How can a small helical protein grip a surface where charged side chains lie right beside aromatic and aliphatic ones? That is the problem posed by this site on the bacterial tRNA methyltransferase TrmO, whose strands and loops mix lysine, arginine and aspartate with phenylalanine, tyrosine and proline. Covering the nonpolar groups is favorable, but any polar group buried with them needs a partner.

The target sequence is: MVKAGFLLGLAGLCSAGLLAEQKTEQKEAPTSQQAPPPKEAAQVTYTVWPIGWVRKKADKTYLEIDKKYQPGLLGVEELSEIWVLYWFDRNDTPQKRSILQVHPKGDPNNPIRGVFATRAPVRPNLIALSRCKIRSVKENIIEIDQIDAFPDTPILDLKP

The starting binder, an 86-residue minibinder, is: MSLLGAGEEEFYAFFRALRKAKDEPEGKREETVERLRRMAEDVLDAIEDPALREEAREAFDMLIRLVENGRDNSNLDQYVFYFQYQ

Predicted starting complex, target first:
Amino acid sequence: MVKAGFLLGLAGLCSAGLLAEQKTEQKEAPTSQQAPPPKEAAQVTYTVWPIGWVRKKADKTYLEIDKKYQPGLLGVEELSEIWVLYWFDRNDTPQKRSILQVHPKGDPNNPIRGVFATRAPVRPNLIALSRCKIRSVKENIIEIDQIDAFPDTPILDLKP
Amino acid sequence: MSLLGAGEEEFYAFFRALRKAKDEPEGKREETVERLRRMAEDVLDAIEDPALREEAREAFDMLIRLVENGRDNSNLDQYVFYFQYQ
């Protein structure tokens, strides 16, 4: 018998008979005498990912949108300006994401403000907003005038 | 980059000047840009690491060009927080 350990293990589970498909995706809710819900169930997160990147080459600045999102650019060429939502990736550390109050403009002589009353690049979700002039749109490439972002900054979204 | 020593005052003065430049009249923009370029060179001269100095040069040039072209620099502080912790 080549795999006696496997067969005995499977035979044990098969003898129980009723547990073969215990890997349901759904969370198991307790019965009417239920335990408290897991504390982690109160935490809801949402996922974002880059749709493109800020590129700076020579004196040109452009938004390179991932080609799979190119269909979403239909009509963008008609806009004169566009809001770019990007991620402060050069400031992405757990420590900086835990900051809720800053001296604005990085100057300790300024009065403290909560990060949500500022454009601080340290905050729980490192989302930035910048309004840019569109110069041209060709395929997945949007040439813009300028943006206050580092080269290769990941873009989360675009809005008129 | 060791901005906490000799270069720290020049660094913050440069960024204060960048922020104030938005409020200056368009007709004085050329003078403001030239002053910002001089201030940037003072900061860059204090950076010992050549690779970090060139990274900062590219960033500062871009920030000064925002002033030159009257463009939005609302996210300027990301550079302050990035470079002061190098």

All structures and all shifts in binding described here come from computation, and none has been checked by experiment. Each candidate is compared with the parent sequence, the best design up to that point. Residues belong to the binder unless marked as the target's.

What does F81Y, in helix 4, do to the starting design?

Result: A predicted gain, and this candidate becomes the parent sequence. Tyrosine keeps phenylalanine's packing against target P121 and V122. Its backbone now hydrogen-bonds to target K96, and that of Y82 to target N91, while Y79 leaves target A149. Since the new bonds use the backbone, the hydroxyl may help indirectly by settling the helix.

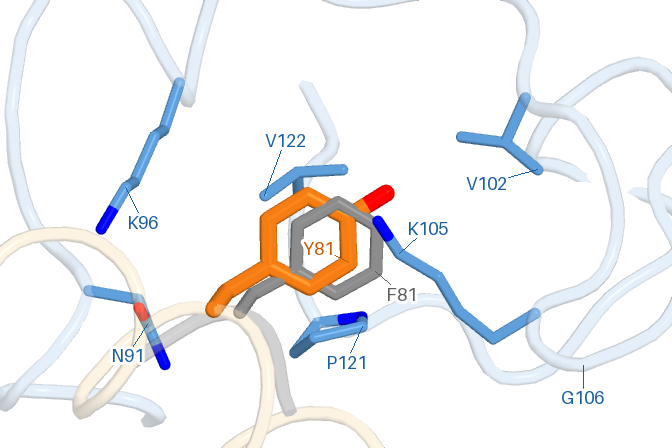
F81Y near target K96, P121 and V122, with the old side chain gray, the new one orange and target residues blue. These views use one predicted model apiece and draw its polar contacts as dashes; a bond that most other predictions lack is treated as absent in the text.

How does R19Q+Y81I, in helices 1 and 4, fare?

Result: Predicted binding is much weaker. Glutamine still rests against target K105, as arginine does. Isoleucine touches target P121 and L13 but loses V122 and the K96 bond, and the binder shifts, giving up its backbone bonds to target N91. A short, branched side chain may fill the ring's place poorly, though the two substitutions are not separated.

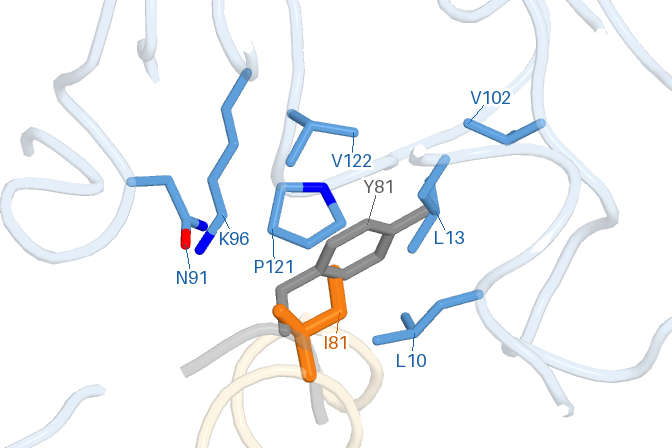
Y81I with target L13, K96, P121 and V122.

What follows from E55R+L66N in helix 3 together with Q78L in helix 4?

Result: A large predicted loss, with no reliable placement of the binder. In the parent sequence, E55 forms a salt bridge with target R90, L66 lies against target Q146 and D148, and Q78 hydrogen-bonds to target Y86, N91 and D148. Reversing a charge, making a packing residue polar and removing an amide could each contribute.

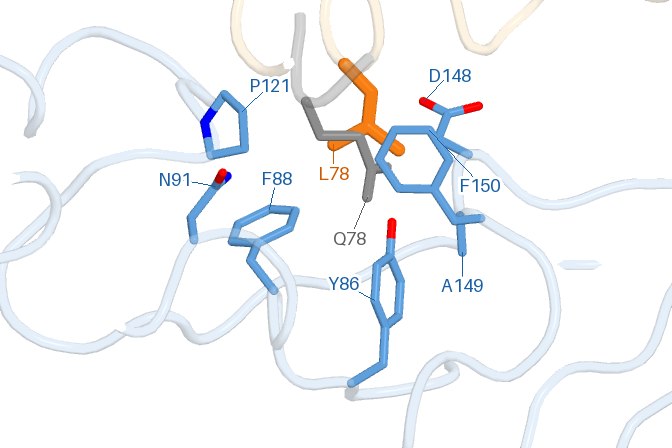
Q78L with target Y86, F88, N91, P121, D148 and F150.

What about N73K+L76G, in the loop before helix 4 and in the helix itself?

Result: The pair is predicted to be severely damaging. Both original residues only graze target D148. K73 reaches target Q146, and in the shifted pose R16 pairs with target D107, but N69 loses Q146 and L66 loses D148. Glycine may loosen the start of helix 4, although its effect cannot be separated from the lysine's.

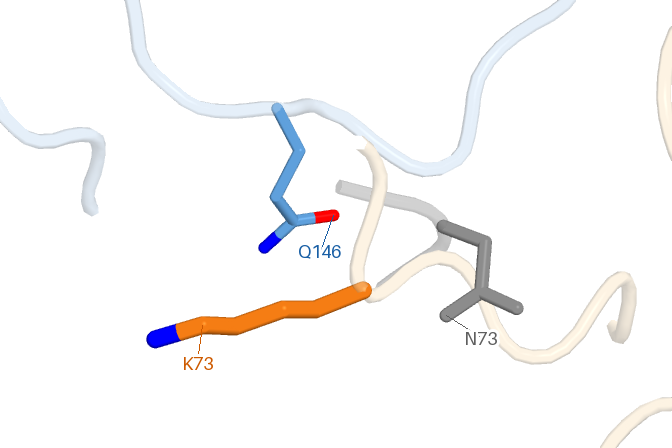
N73K beside target Q146, with the old binder laid onto the new pose.

How does R19Y on its own change helix 1's contribution?

Result: It is predicted to diminish binding. Either side chain packs against target K105, and D77 even gains hydrogen bonds to the backbone of target K105 and G106. These contacts do not account for the loss.

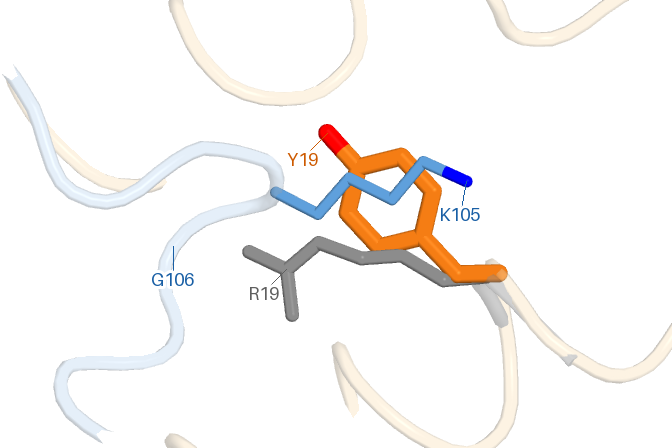
R19Y beside target K105 and G106.

What is the effect of Q84S in helix 4?

Result: Predicted binding is far weaker. Glutamine has no lasting target contact, and serine merely brushes target L7, so the interface offers little explanation. Serine's lower helix propensity is one possible cause.

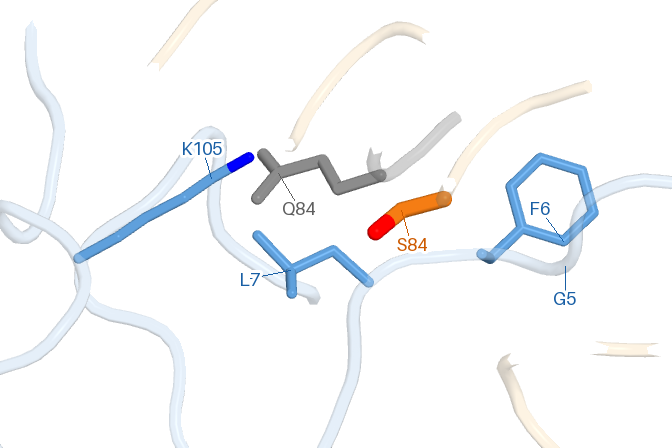
Q84S with target G5, F6, L7 and K105.

How does M62V+D77W, in helices 3 and 4, compare with the parent sequence?

Result: It brings a large predicted loss. Position 62 exchanges target D148 for K56. Where aspartate touches only target P121, tryptophan spreads over V102, P104, K105, T118 and A120 as well, and the pose moves. The bulky ring may displace the binder, or the loss of methionine may matter. Broader contact does not ensure a better fit.

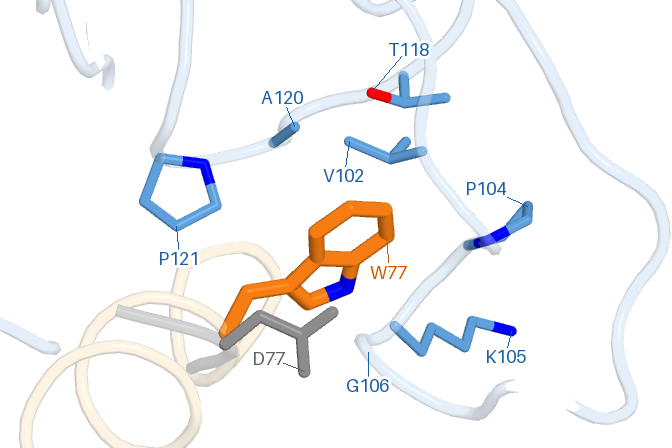
D77W among target V102, P104, K105, T118, A120 and P121.

What happens with R65K in helix 3 plus S74G in the following loop?

Result: The combination is predicted to diminish binding sharply. Position 65 loses its backbone hydrogen bond to target Q146, and glycine scarcely reaches target R119, against which serine packs. R71 also stops packing against target D145. Glycine may make the loop too flexible, but the lysine could share responsibility.

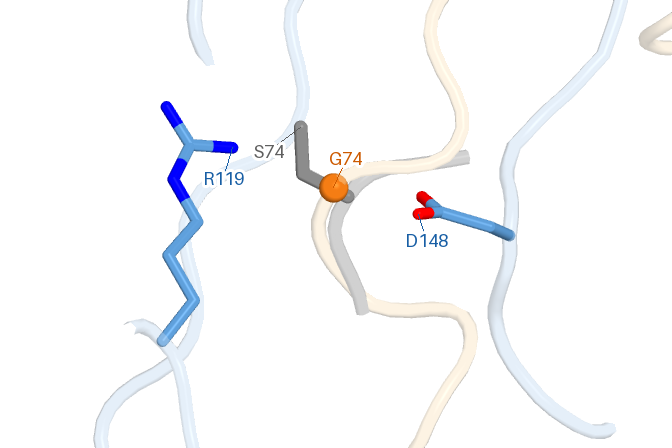
S74G beside target R119 and D148.

How does M62F+L66N+S74L, spanning helix 3 and that loop, perform?

Result: Another large predicted loss, and no dependable pose emerges. The original residues pack against target D148 (M62 and L66), Q146 (L66) and R119 (S74). Phenylalanine and leucine may crowd these positions, while asparagine removes nonpolar surface. L66N appears in both candidates so far that lack a pose, which is suggestive but does not isolate it.

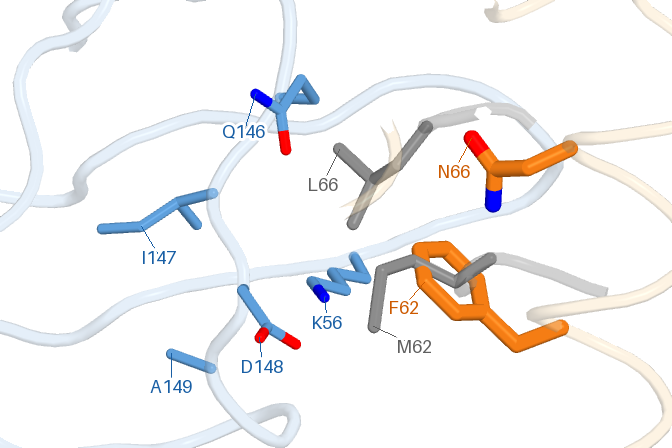
M62F and L66N with target K56, Q146, I147, D148 and A149.

What comes of V33A in helix 2 combined with Y79H in helix 4?

Result: The pair is predicted to boost binding and joins F81Y in the parent sequence. Position 33 makes no steady target contact either way. Histidine keeps the bond to the target D148 backbone and the packing on F150, but drops tyrosine's backbone partners at target A149 and F150. F83 now reaches F150, while R71 loses contacts with target R131 and D145. The smaller ring may fit more comfortably, though V33A could also contribute.

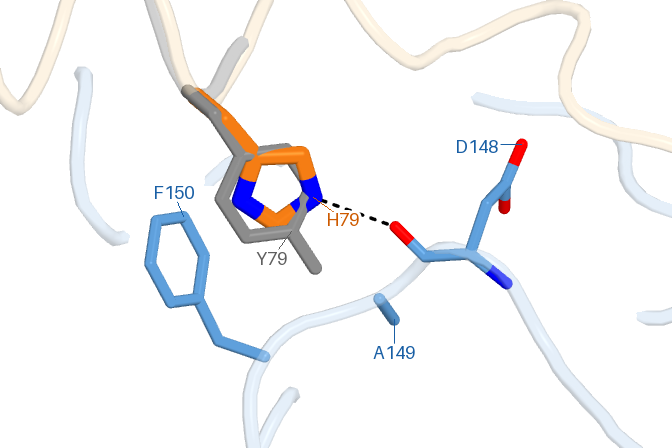
Y79H beside target D148, A149 and F150.

What does the single substitution Q78I do in helix 4?

Result: It is predicted to be severely damaging, leaving the binder without a credible pose. Q78 packs among target F88, P121 and F150, hydrogen-bonds to target Y86 and the D148 backbone, and bonds to target N91 through its own backbone. Isoleucine offers nonpolar surface but no side-chain donor or acceptor. Together with the earlier candidate containing Q78L, this suggests that the pocket needs the amide despite its hydrophobic walls.

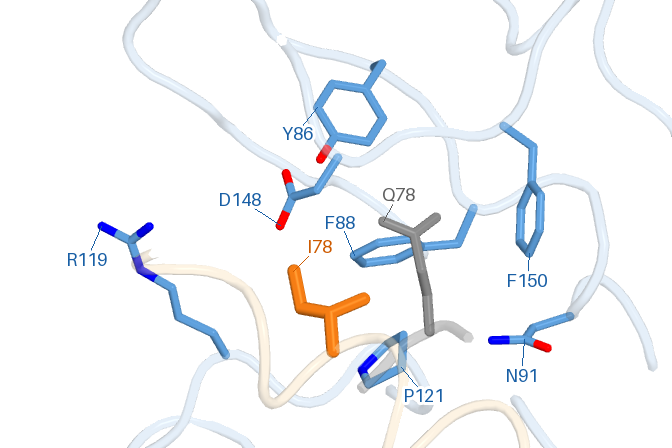
Q78I with target Y86, F88, N91, P121, D148 and F150.

How does D72E, which lengthens a loop side chain by one methylene, fare?

Result: Predicted binding is much weaker. Aspartate hydrogen-bonds to the backbone of target R131, despite lying near the like-charged target D148. Glutamate forms a salt bridge with R131 instead. Meanwhile N75 loses a bond to D148, R65 its bond to target Q146, and R71 its salt bridge with target E81. The extra length probably rearranges the loop at a cost that the new contacts cannot repay.

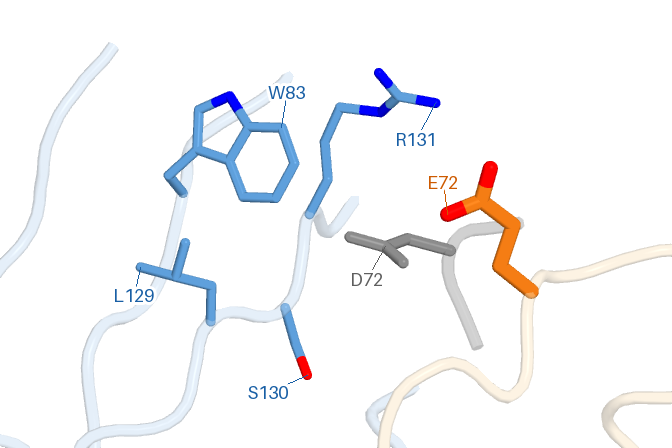
D72E with target W83, L129, S130 and R131.

What happens when R19Y is paired with a helix 4 substitution, as R19Y+Y85E?

Result: The pair is predicted to be tolerated, with essentially no change, and the parent sequence stays. Y19 keeps the packing on target K105 but loses arginine's bond to its backbone. E85 replaces tyrosine's packing on target K96 with a salt bridge, while the backbone bonds of Y81 and Y82 disappear. The salt bridge may offset a cost from R19Y, although that cost was predicted in an earlier parent sequence.

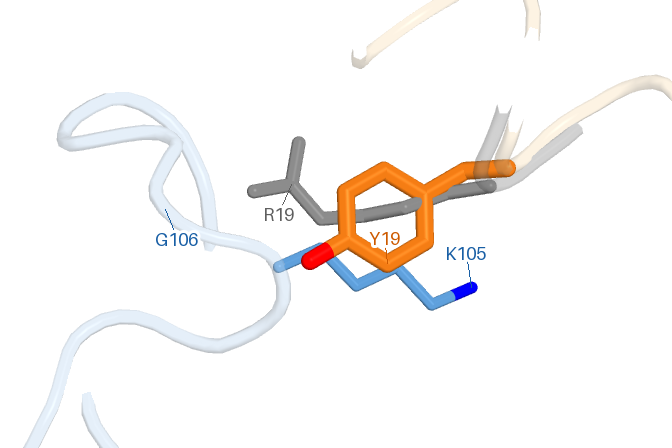
R19Y near target K105 and G106.

What does the charge reversal R65E do in helix 3?

Result: Predicted binding is about the same, and the substitution is not kept. The backbone bond to target Q146 fades to a glancing contact, so neither that bond nor the positive charge seems essential. This hints that S74G is the costlier half of R65K+S74G.

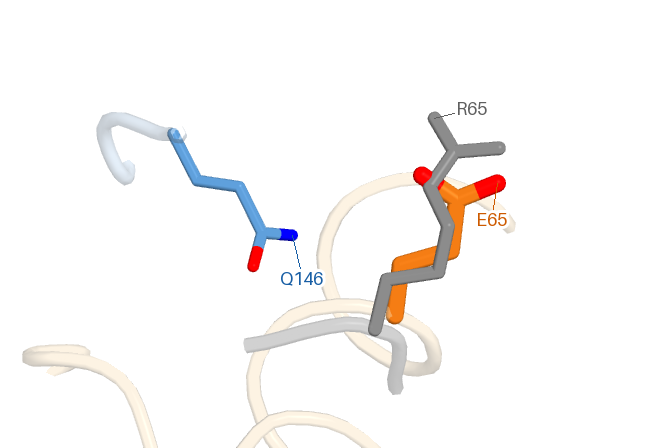
R65E beside target Q146.

How does S74V alone affect the design?

Result: A predicted loss. Valine still packs against target R119, but the backbone bond from position 74 to target D148 goes. Nearby, D72 yields its bond with the target R131 backbone to R71, which loses target E81. With the glycine and leucine candidates, this suggests that serine's small, polar side chain best supports the loop's shape.

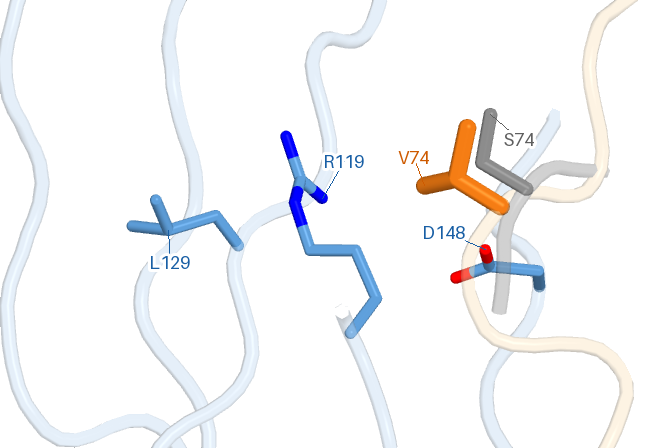
S74V with target R119, L129 and D148, with the old binder laid onto the new pose.

What is the effect of E31A in helix 2 together with V80L+Y85D in helix 4?

Result: The set is predicted to be advantageous, and all three enter the parent sequence. Positions 31 and 80 have no steady target contact before or after. D85 turns tyrosine's packing on target K96 into a salt bridge. As the pose shifts, R16 meets target G106, while R19 stops packing on target K105 and F83 leaves target F150. Charge pairing is a plausible benefit, but alanine and leucine also favor helices, so the credit cannot be assigned.

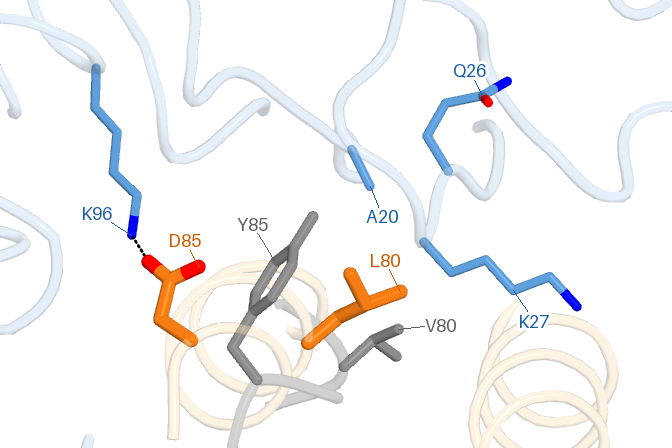
Y85D and V80L with target A20, Q26, K27 and K96.

How does R16Y+D72Y, in helix 1 and the loop, compare?

Result: Predicted binding is far weaker. Y16 loses arginine's packing on target G106 and only skims target D107. Y72 gives up the bond to the target R131 backbone and finds no steady partner. The pose shifts, and R71 again loses target E81. This echoes D72E and suggests that the loop needs the short aspartate, though R16Y may add to the loss.

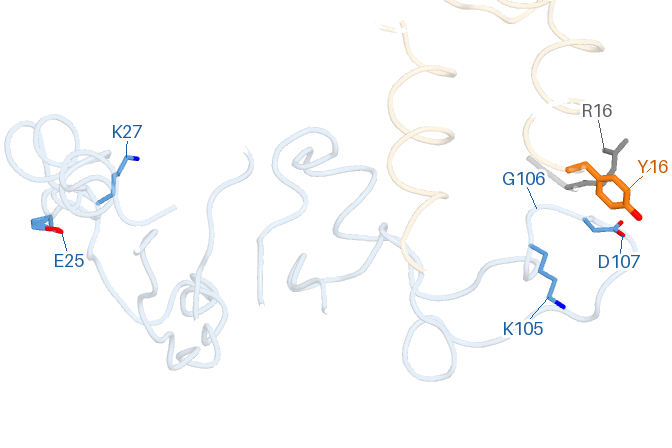
R16Y with target K105, G106 and D107.

The best design overall is the E31A+V80L+Y85D candidate, which also carries F81Y and V33A+Y79H. Its modelled interface is confident, and its predicted binding is much stronger than that of the starting design.

Its sequence is: MSLLGAGEEEFYAFFRALRKAKDEPEGKREATAERLRRMAEDVLDAIEDPALREEAREAFDMLIRLVENGRDNSNLDQHLYYFQDQ

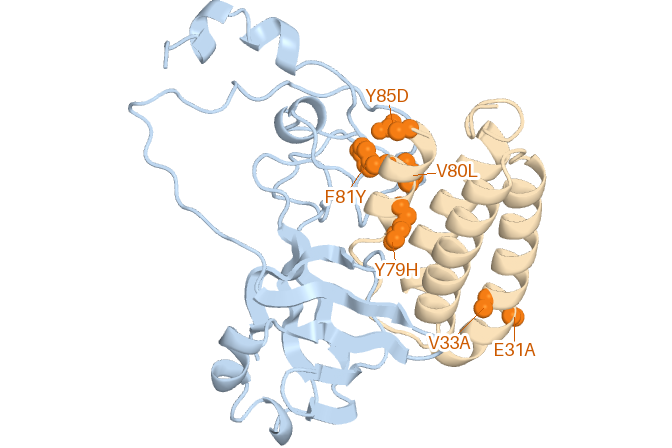
The final complex, with the target pale blue, the binder pale orange and side chains that differ from the start shown as orange spheres.

The predictions favor an interface carried by helix 4 and the loop before it. Position 78 calls for glutamine, which supplies hydrogen bonds to target Y86 and D148 amid F88, P121 and F150. Rings suit its neighbors: tyrosine at 81 against target P121 and V122, and H79 and Y82 against target F150. An acid at 85 pairs with target K96, although its benefit is never tested alone.

In the loop, the predictions favor short polar residues: aspartate at 72 for the target R131 backbone, serine at 74 beside target R119, and N75, never varied, bonding to target Y86, L129 and D148. R71 pairs with target E81 and D145. Further out, the best design keeps R19 at target K105, E55 opposite target R90, and M62 and L66 over target D148, while position 65 tolerates a charge reversal.

The predictions argue against aliphatic replacements at 78, a longer side chain at 72, valine at 74, tyrosine alone at 19 and serine at 84. On the weaker evidence of combined substitutions, they also disfavor glycine at 74 or 76, asparagine at 66, tryptophan at 77 and isoleucine at 81. An extra contact seems worth having only if the surrounding hydrogen bonds survive it.